The target is an acylphosphatase-like domain-containing protein from an unclassified Candidatus Micrarchaeota archaeon. Its binding site is mostly a face of β-strands, with a short helix and loops at the edges, and the binder is a helical miniprotein of 86 residues. All structures and binding effects described here are computed, and none has been tested experimentally.

Target sequence: MSEMVQTTVMVQGDVDSQKFKAACTNAARALALKGTINPLGQGSAKVVVRGRKDAITAFTAKLSGMGAETVNVLHTIPVNQAKQGYLNFTT

Starting binder: SNMSDKEKKDWLMKQLKKALKELSKKGKISEKESKEVIKNIGEFAKKNKFDADIFAEVIAEVPLPYGLATPEEMEKIKKKLKKMLN

In silico complex, binder last:
């Protein structure tokens, strides 16, 4: 059983499109991940995912196949240390 | 600002290290976790052109999950950082 964590990822590329947002949302929900995607402009977005560590690993591996040109994992924290909650994955 | 992009990145990394030191003093992050965050954000900074909006967002992500600042306080800090570095 994998640990529950929250991971923040920065992605760059064609990540402002509805195609990318939909693919990201679908992949996160298929992996039972909660969180959000926040477009930042200039081809950058911040993705926060919360769930099983093994699911997050699979999710980040999928990001390149969905059109992200770069993927940088910034921060992973155990869920019991995270103060902000997520009920769903939202855009 | 007269700061170069490298100088702005270096200054922001200094602010990150200060925030991580505060978290460590409060027992909210281990030294191992702190070093990993510094490494990850350093790698981001090496691979990406400086942009005040993006880098302010990246640096602010560290204290927020640990409750050092409310989301509202963090938005004010992000806005101030963006203004200062543009």
């Amino acid at each position: 059983m994998s640990e529950m964590v929250q991971t923040t990822v920065m992605v760059q590329g064609d990540v402002d499109s509805q195609k990318f947002k939909a693919a990201c949302t679908n992949a996160a929900r298929a992996l039972a991940l909660k969180g959000t995607i926040n477009p930042l402009g200039q081809g950058s977005a911040k993705v926060v995912v919360r769930g099983r560590k093994d699911a997050i690993t699979a999710f980040t591996a999928k990001l390149s196949g969905m059109g992200a040109e770069t993927v940088n994992v910034l921060h992973t924290i155990p869920v019991n240390q995270a103060k902000q909650g997520y009920l769903n994955f939202t855009t | 600002s007269n700061m170069s992009d490298k100088e702005k990145k270096d200054w922001l990394m200094k602010q990150l290290k200060k925030a991580l030191k505060e978290l460590s003093k409060k027992g909210k992050i281990s030294e191992k976790e702190s070093k990993e965050v510094i490494k990850n954000i350093g790698e981001f900074a090496k691979k990406n052109k400086f942009d005040a909006d993006i880098f302010a967002e990246v640096i602010a992500e560290v204290p927020l999950p640990y409750g050092l600042a409310t989301p509202e306080e963090m938005e004010k800090i992000k806005k101030k950082l963006k203004k200062m570095l543009n």

At the outset, binder F44 and V58 cover the hydrophobic target residues M10 and L74, while binder E57 and E61 form salt bridges with target K46. Each mutant is made from the running best and compared with it. Edits always refer to binder residues.

## Mutant 1: P65K

P65, in helix 3, rests against target I77 and shares a backbone hydrogen bond with target K83. Lysine here is predicted to weaken binding. It lies against target H75 and keeps neither earlier contact, suggesting that a long, charged side chain fits this spot poorly.

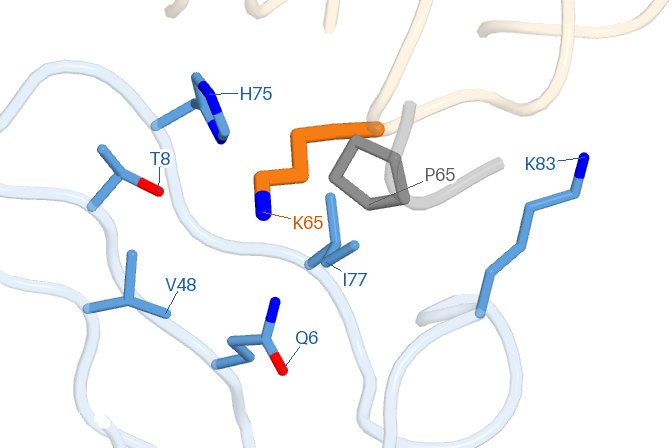
P65K near target H75, I77 and K83, with the old side chain in gray, the new one in orange and target residues in blue. Throughout, dashed lines are the polar contacts of just the one model drawn; a bond that most other predictions lack is treated as absent in the text.

## Mutant 2: Y66F

Y66, also in helix 3, hydrogen-bonds to target H75 and packs against H75 and I77. With its hydroxyl removed, the modelled interface improves, and Y66F enters the running best. F66 itself has no consistent target contact in this model, but binder N48, E61 and P65 gain packing against target Q12, L74 and H75, respectively. The benefit may therefore come from a resettling of the interface.

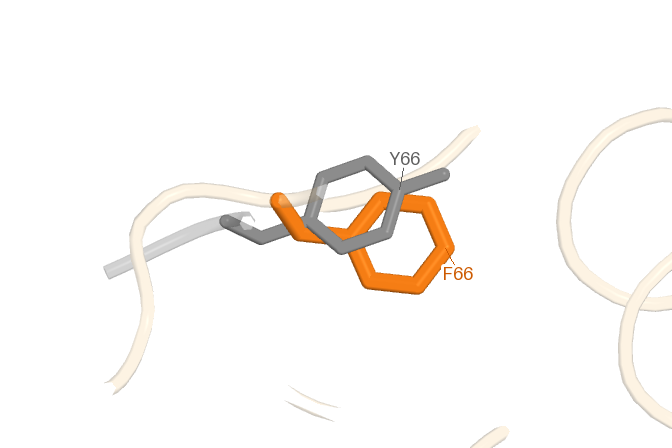
Y66F with the old binder laid onto the new pose, where no target residue is close enough to be drawn.

## Mutant 3: E61M

E61, in helix 3, forms a salt bridge with target K46, hydrogen-bonds to H75 and packs against T8, K46 and L74. The predicted effect of methionine is strongly negative. M61 preserves the packing but loses both polar bonds, so the carboxylate is probably what this position needs.

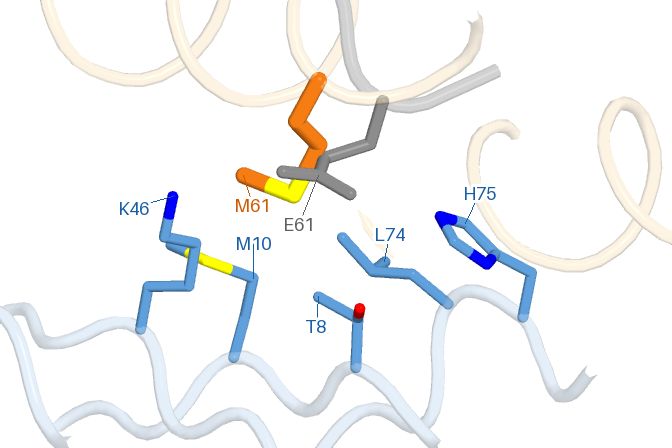
E61M among target T8, M10, K46, L74 and H75.

## Mutant 4: I41M

I41, in helix 2, only grazes target L74. The edit is predicted to destabilize the complex substantially. M41 makes no lasting target contact, and binder E61 loses its packing on target T8 and L74. The branched isoleucine may brace the binder's helices, though the contacts alone do not explain so large an effect.

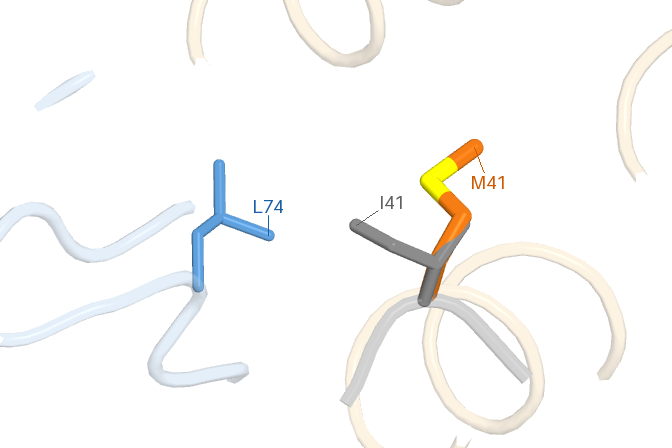
I41M beside target L74.

## Mutant 5: D51N/E61D

D51 sits in a loop, lightly touching target Q42, while E61 bonds to target K46 and H75. Together the edits are predicted to be neutral, and neither is kept. N51 hydrogen-bonds to Q42, and D61 retains both polar bonds while giving up glutamate's packing. A shorter acid can evidently reach the same partners.

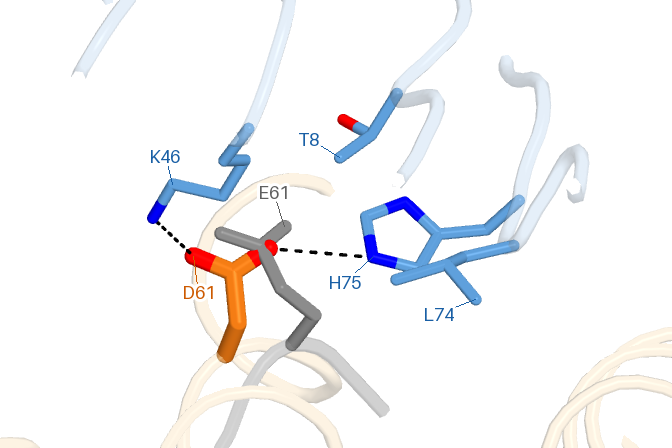
E61D with target T8, K46, L74 and H75.

## Mutant 6: N40K/P65F

N40, in helix 2, hydrogen-bonds to the backbone of target L74, and P65 packs against target H75 and I77. The modelled interface deteriorates. K40 still touches L74 but loses the hydrogen bond, while F65 spreads over target Q6, T8, H75, T76 and I77. Either edit could be responsible, but broader contact does not guarantee a better design.

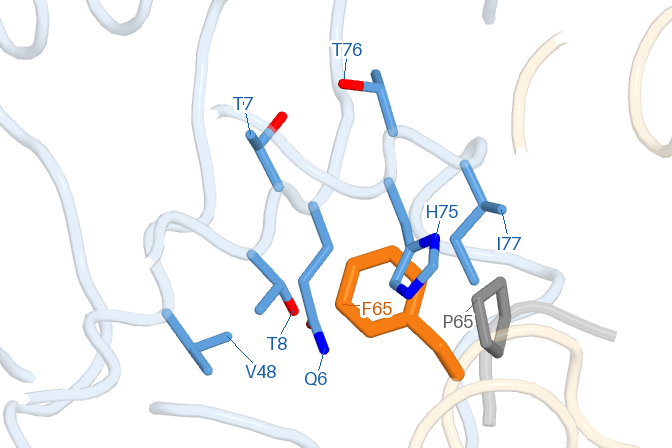
P65F near target Q6, T8, H75 and I77, with the old binder laid onto the new pose.

## Mutant 7: K47A/E61L

K47, in helix 2, brushes target V71 and N72, and E61 holds its bonds to target K46 and H75. This pair is predicted to be highly deleterious. The model finds no reliable placement for the binder, so new contacts cannot be read. Loss of the acid is a likely cause, as with E61M, although K47A may contribute.

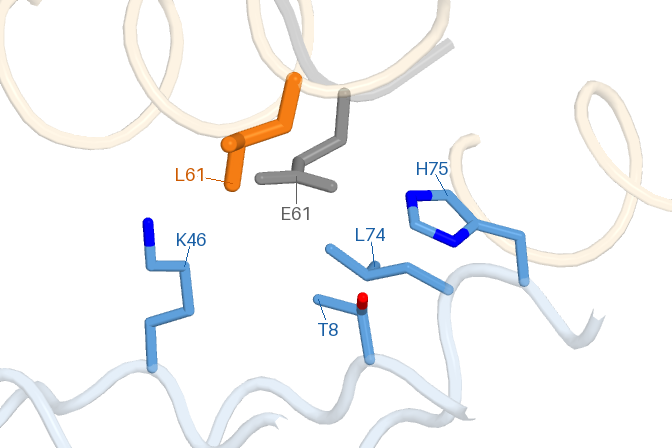
E61L with target T8, K46, L74 and H75.

## Mutant 8: F44N

F44, in helix 2, lies against target M10 and N72. Asparagine is predicted to weaken binding severely, and the binding pose becomes uncertain. A small polar amide probably cannot replace the aromatic ring as a cover for this largely nonpolar patch.

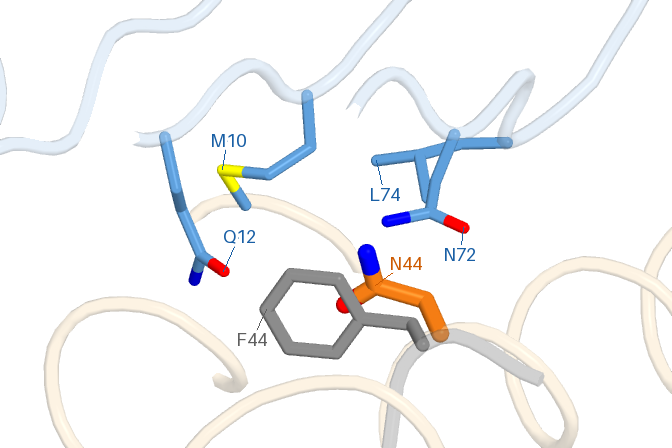
F44N near target M10, Q12, N72 and L74.

## Mutant 9: E33Q/E61D

E33, in helix 2, has no regular partner on the target, while E61 engages target K46 and H75. The pair is predicted to strengthen binding greatly, and both edits join the running best. Q33 hydrogen-bonds to target Q81, D61 keeps both polar bonds, and binder F44 and F66 gain packing on target L74 and I77, respectively. Since E61D was part of a neutral pair earlier, the new amide bond is a plausible source of the gain, but neither edit is tested alone.

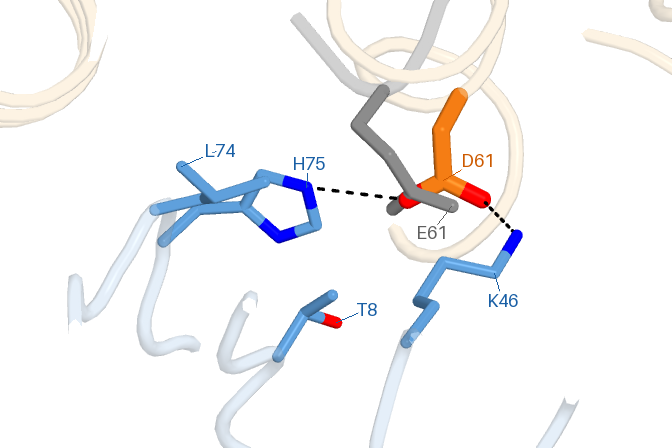
E61D among target T8, K46, L74 and H75.

## Mutant 10: I54L/F66A

I54, in helix 3, packs against target L40 and S44, and F66 now lies on target I77 and Q81. The modelled interface deteriorates sharply. L54 packs against target M10 instead, and A66 has no sustained contact. Losing the ring and reshaping position 54 may both matter.

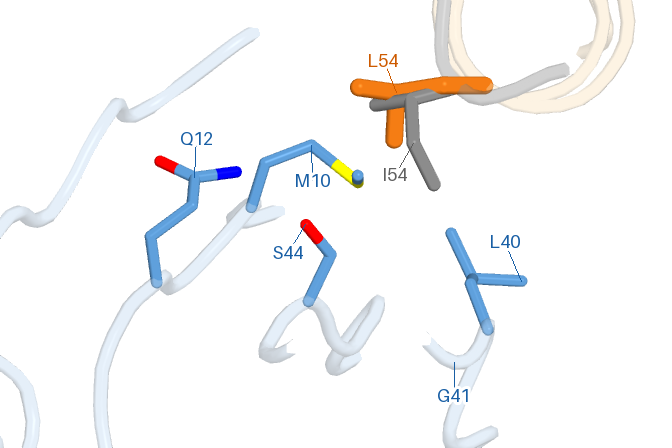
I54L near target M10, Q12, L40 and S44.

## Mutant 11: P65A

P65 packs against target H75 and I77 and has regained its backbone hydrogen bond with target K83. Alanine is predicted to stabilize the complex and is carried forward. A65 only skims target Q6, H75, I77 and A82, while binder E57 recovers packing on target K46. Direct contacts do not explain the gain; a small residue without proline's backbone constraint may let the helix settle better.

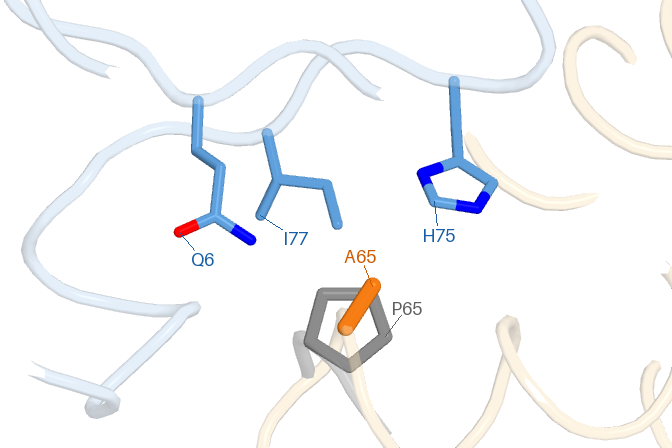
P65A beside target Q6, H75 and I77.

## Mutant 12: A65S

A65 makes light contact with target Q6, H75, I77 and A82. Serine leaves predicted binding essentially unchanged, so alanine stays. S65 grazes the same residues plus target T8, suggesting that small size matters more here than polarity.

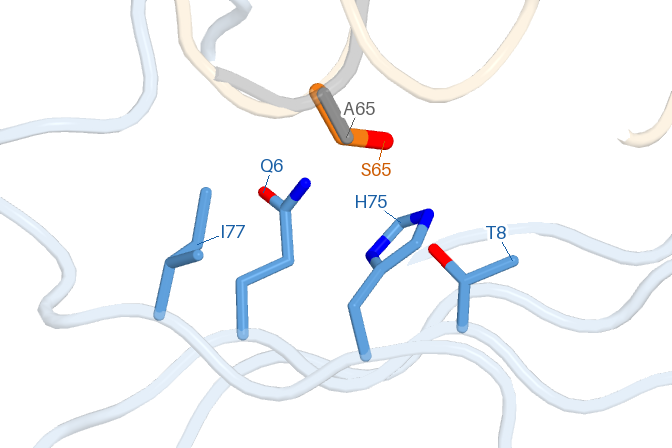
A65S beside target Q6, T8, H75 and I77.

## Mutant 13: F44I/F66Y

F44 covers target M10, N72 and L74, and F66 lies against target I77 and Q81. The predicted effect is negative. I44 no longer packs on L74, Y66 keeps the same partners, and binder E57 loses its salt bridge to target K46. The result agrees with earlier preferences for phenylalanine at both positions, without separating the two edits.

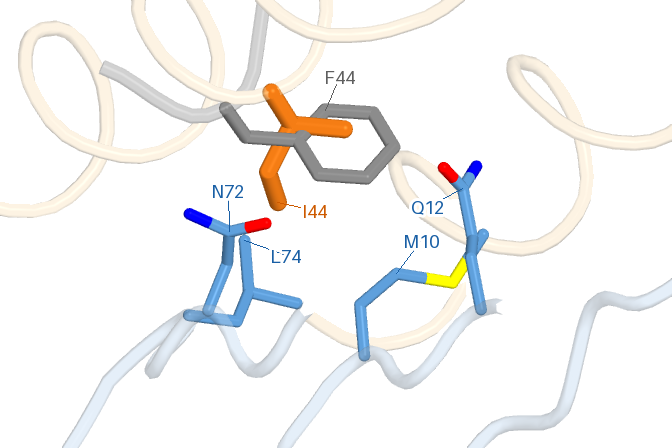
F44I near target M10, Q12, N72 and L74.

## Mutant 14: M74Y

Binder M74, in helix 4, has only glancing contact with target K46. Tyrosine is predicted to be neutral and is not retained. Its contact with K46 is just as slight, so this position is probably too peripheral for a larger side chain to help.

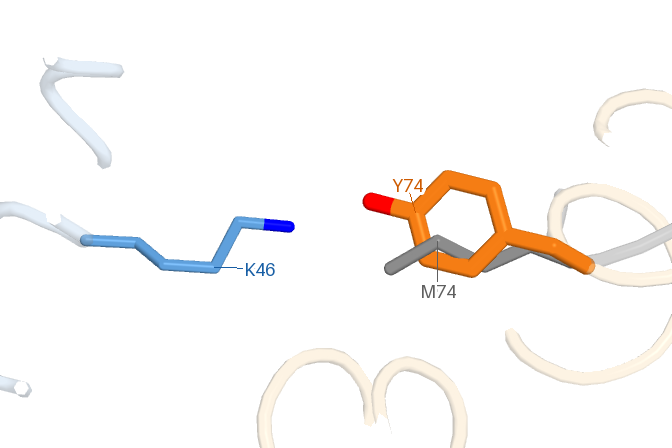
M74Y near target K46.

## Mutant 15: K47W/D61L

K47 lightly touches target N72, while D61 bonds to target K46 and H75. The pair is predicted to destabilize the complex severely. W47 packs against target Q12, G13, E69 and T70, and L61 against T8, K46 and L74. The binder shifts, losing the polar bonds at position 61 and hydrogen bonds to target Q81 and L74. Tryptophan may drive the shift, but removing the acid again accompanies a large loss.

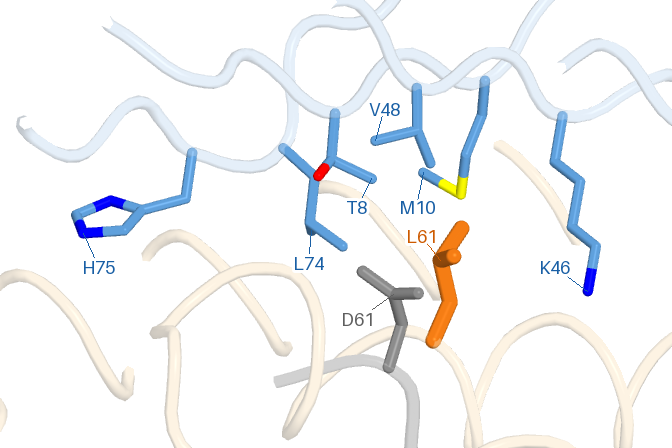
D61L among target T8, M10, K46, L74 and H75.

## Mutant 16: F66S

F66 packs against target I77 and Q81. Serine is predicted to be deleterious. S66 scarcely reaches either residue, and binder Q33 loses its hydrogen bond to Q81. The ring probably both covers I77 and helps position this edge of the interface.

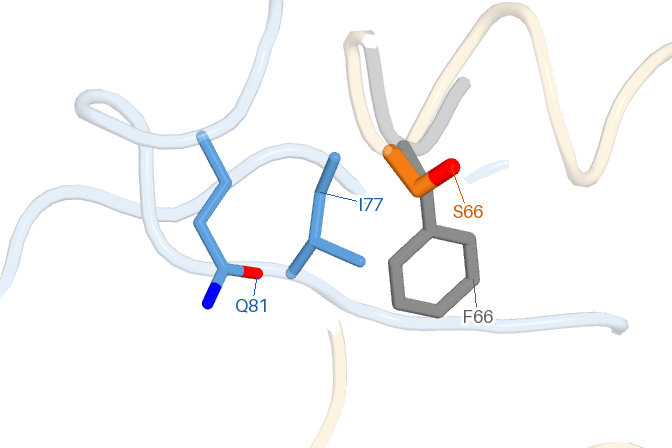
F66S beside target I77 and Q81.

## Mutant 17: I54S/A65L

I54 now rests against target Q42 and S44, and A65 skims the surface around target H75 and I77. These edits are predicted to weaken binding. S54 makes only faint contacts, L65 packs on H75, and binder D61 loses packing on target K46. Too little bulk at 54, too much at 65, or both could account for this.

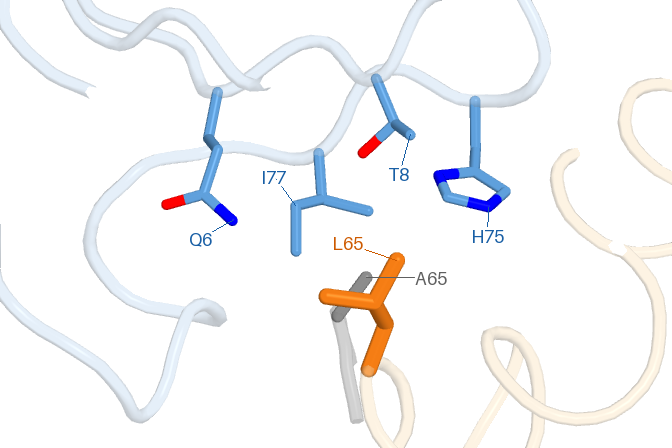
A65L near target Q6, T8, H75 and I77.

## Mutant 18: L64N

L64, in helix 3, just reaches target Q84. The predicted effect is negligible, and leucine stays. N64 touches Q84 just as lightly, so the interface seems to depend little on this side chain.

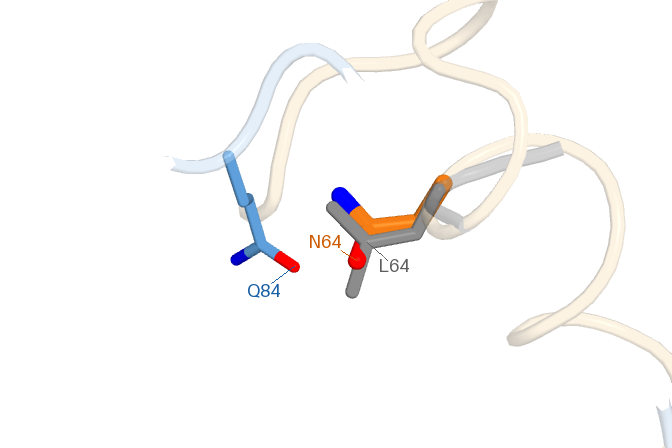
L64N near target Q84.

## What the target wants

The overall best design is mutant 11, which carries E33Q/E61D/P65A/Y66F. Its interface is modelled with confidence, and it is predicted to bind far better than the starting design.

Final binder: SNMSDKEKKDWLMKQLKKALKELSKKGKISEKQSKEVIKNIGEFAKKNKFDADIFAEVIADVPLAFGLATPEEMEKIKKKLKKMLN

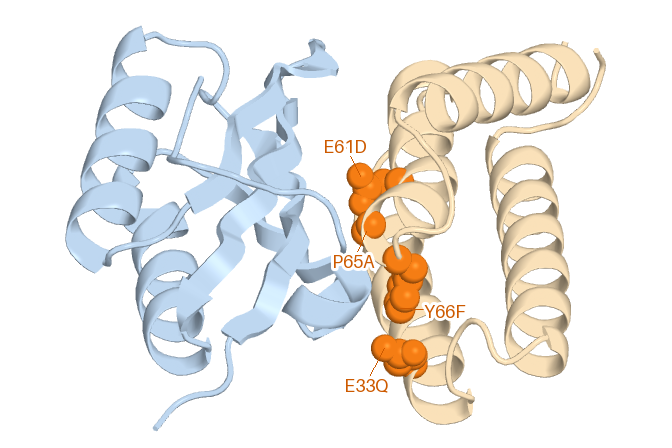
The final complex, with the target in pale blue, the binder in pale orange and the side chains that differ from the start as orange spheres.

The predictions favor a hydrophobic center held in place by polar bonds. Binder F44 and V58 cover target M10 and L74, with phenylalanine preferred at 44 and isoleucine best retained at 41 and probably 54. Position 61 calls for an acid that reaches target K46 and H75, with binder E57 supplying a second salt bridge to K46. Around the edge, the favored design has amides at 40 and 33, bonded to the target L74 backbone and Q81, and phenylalanine at 66 against target I77 and Q81. Position 65 does best with alanine or serine, while binder positions 64 and 74 tolerate the edits tried.

The models argue against hydrophobic replacements for the acid at 61, small side chains at 44 or 66, and long or bulky ones at 65. They also suggest that added packing is a poor trade for the polar bonds that position the binder.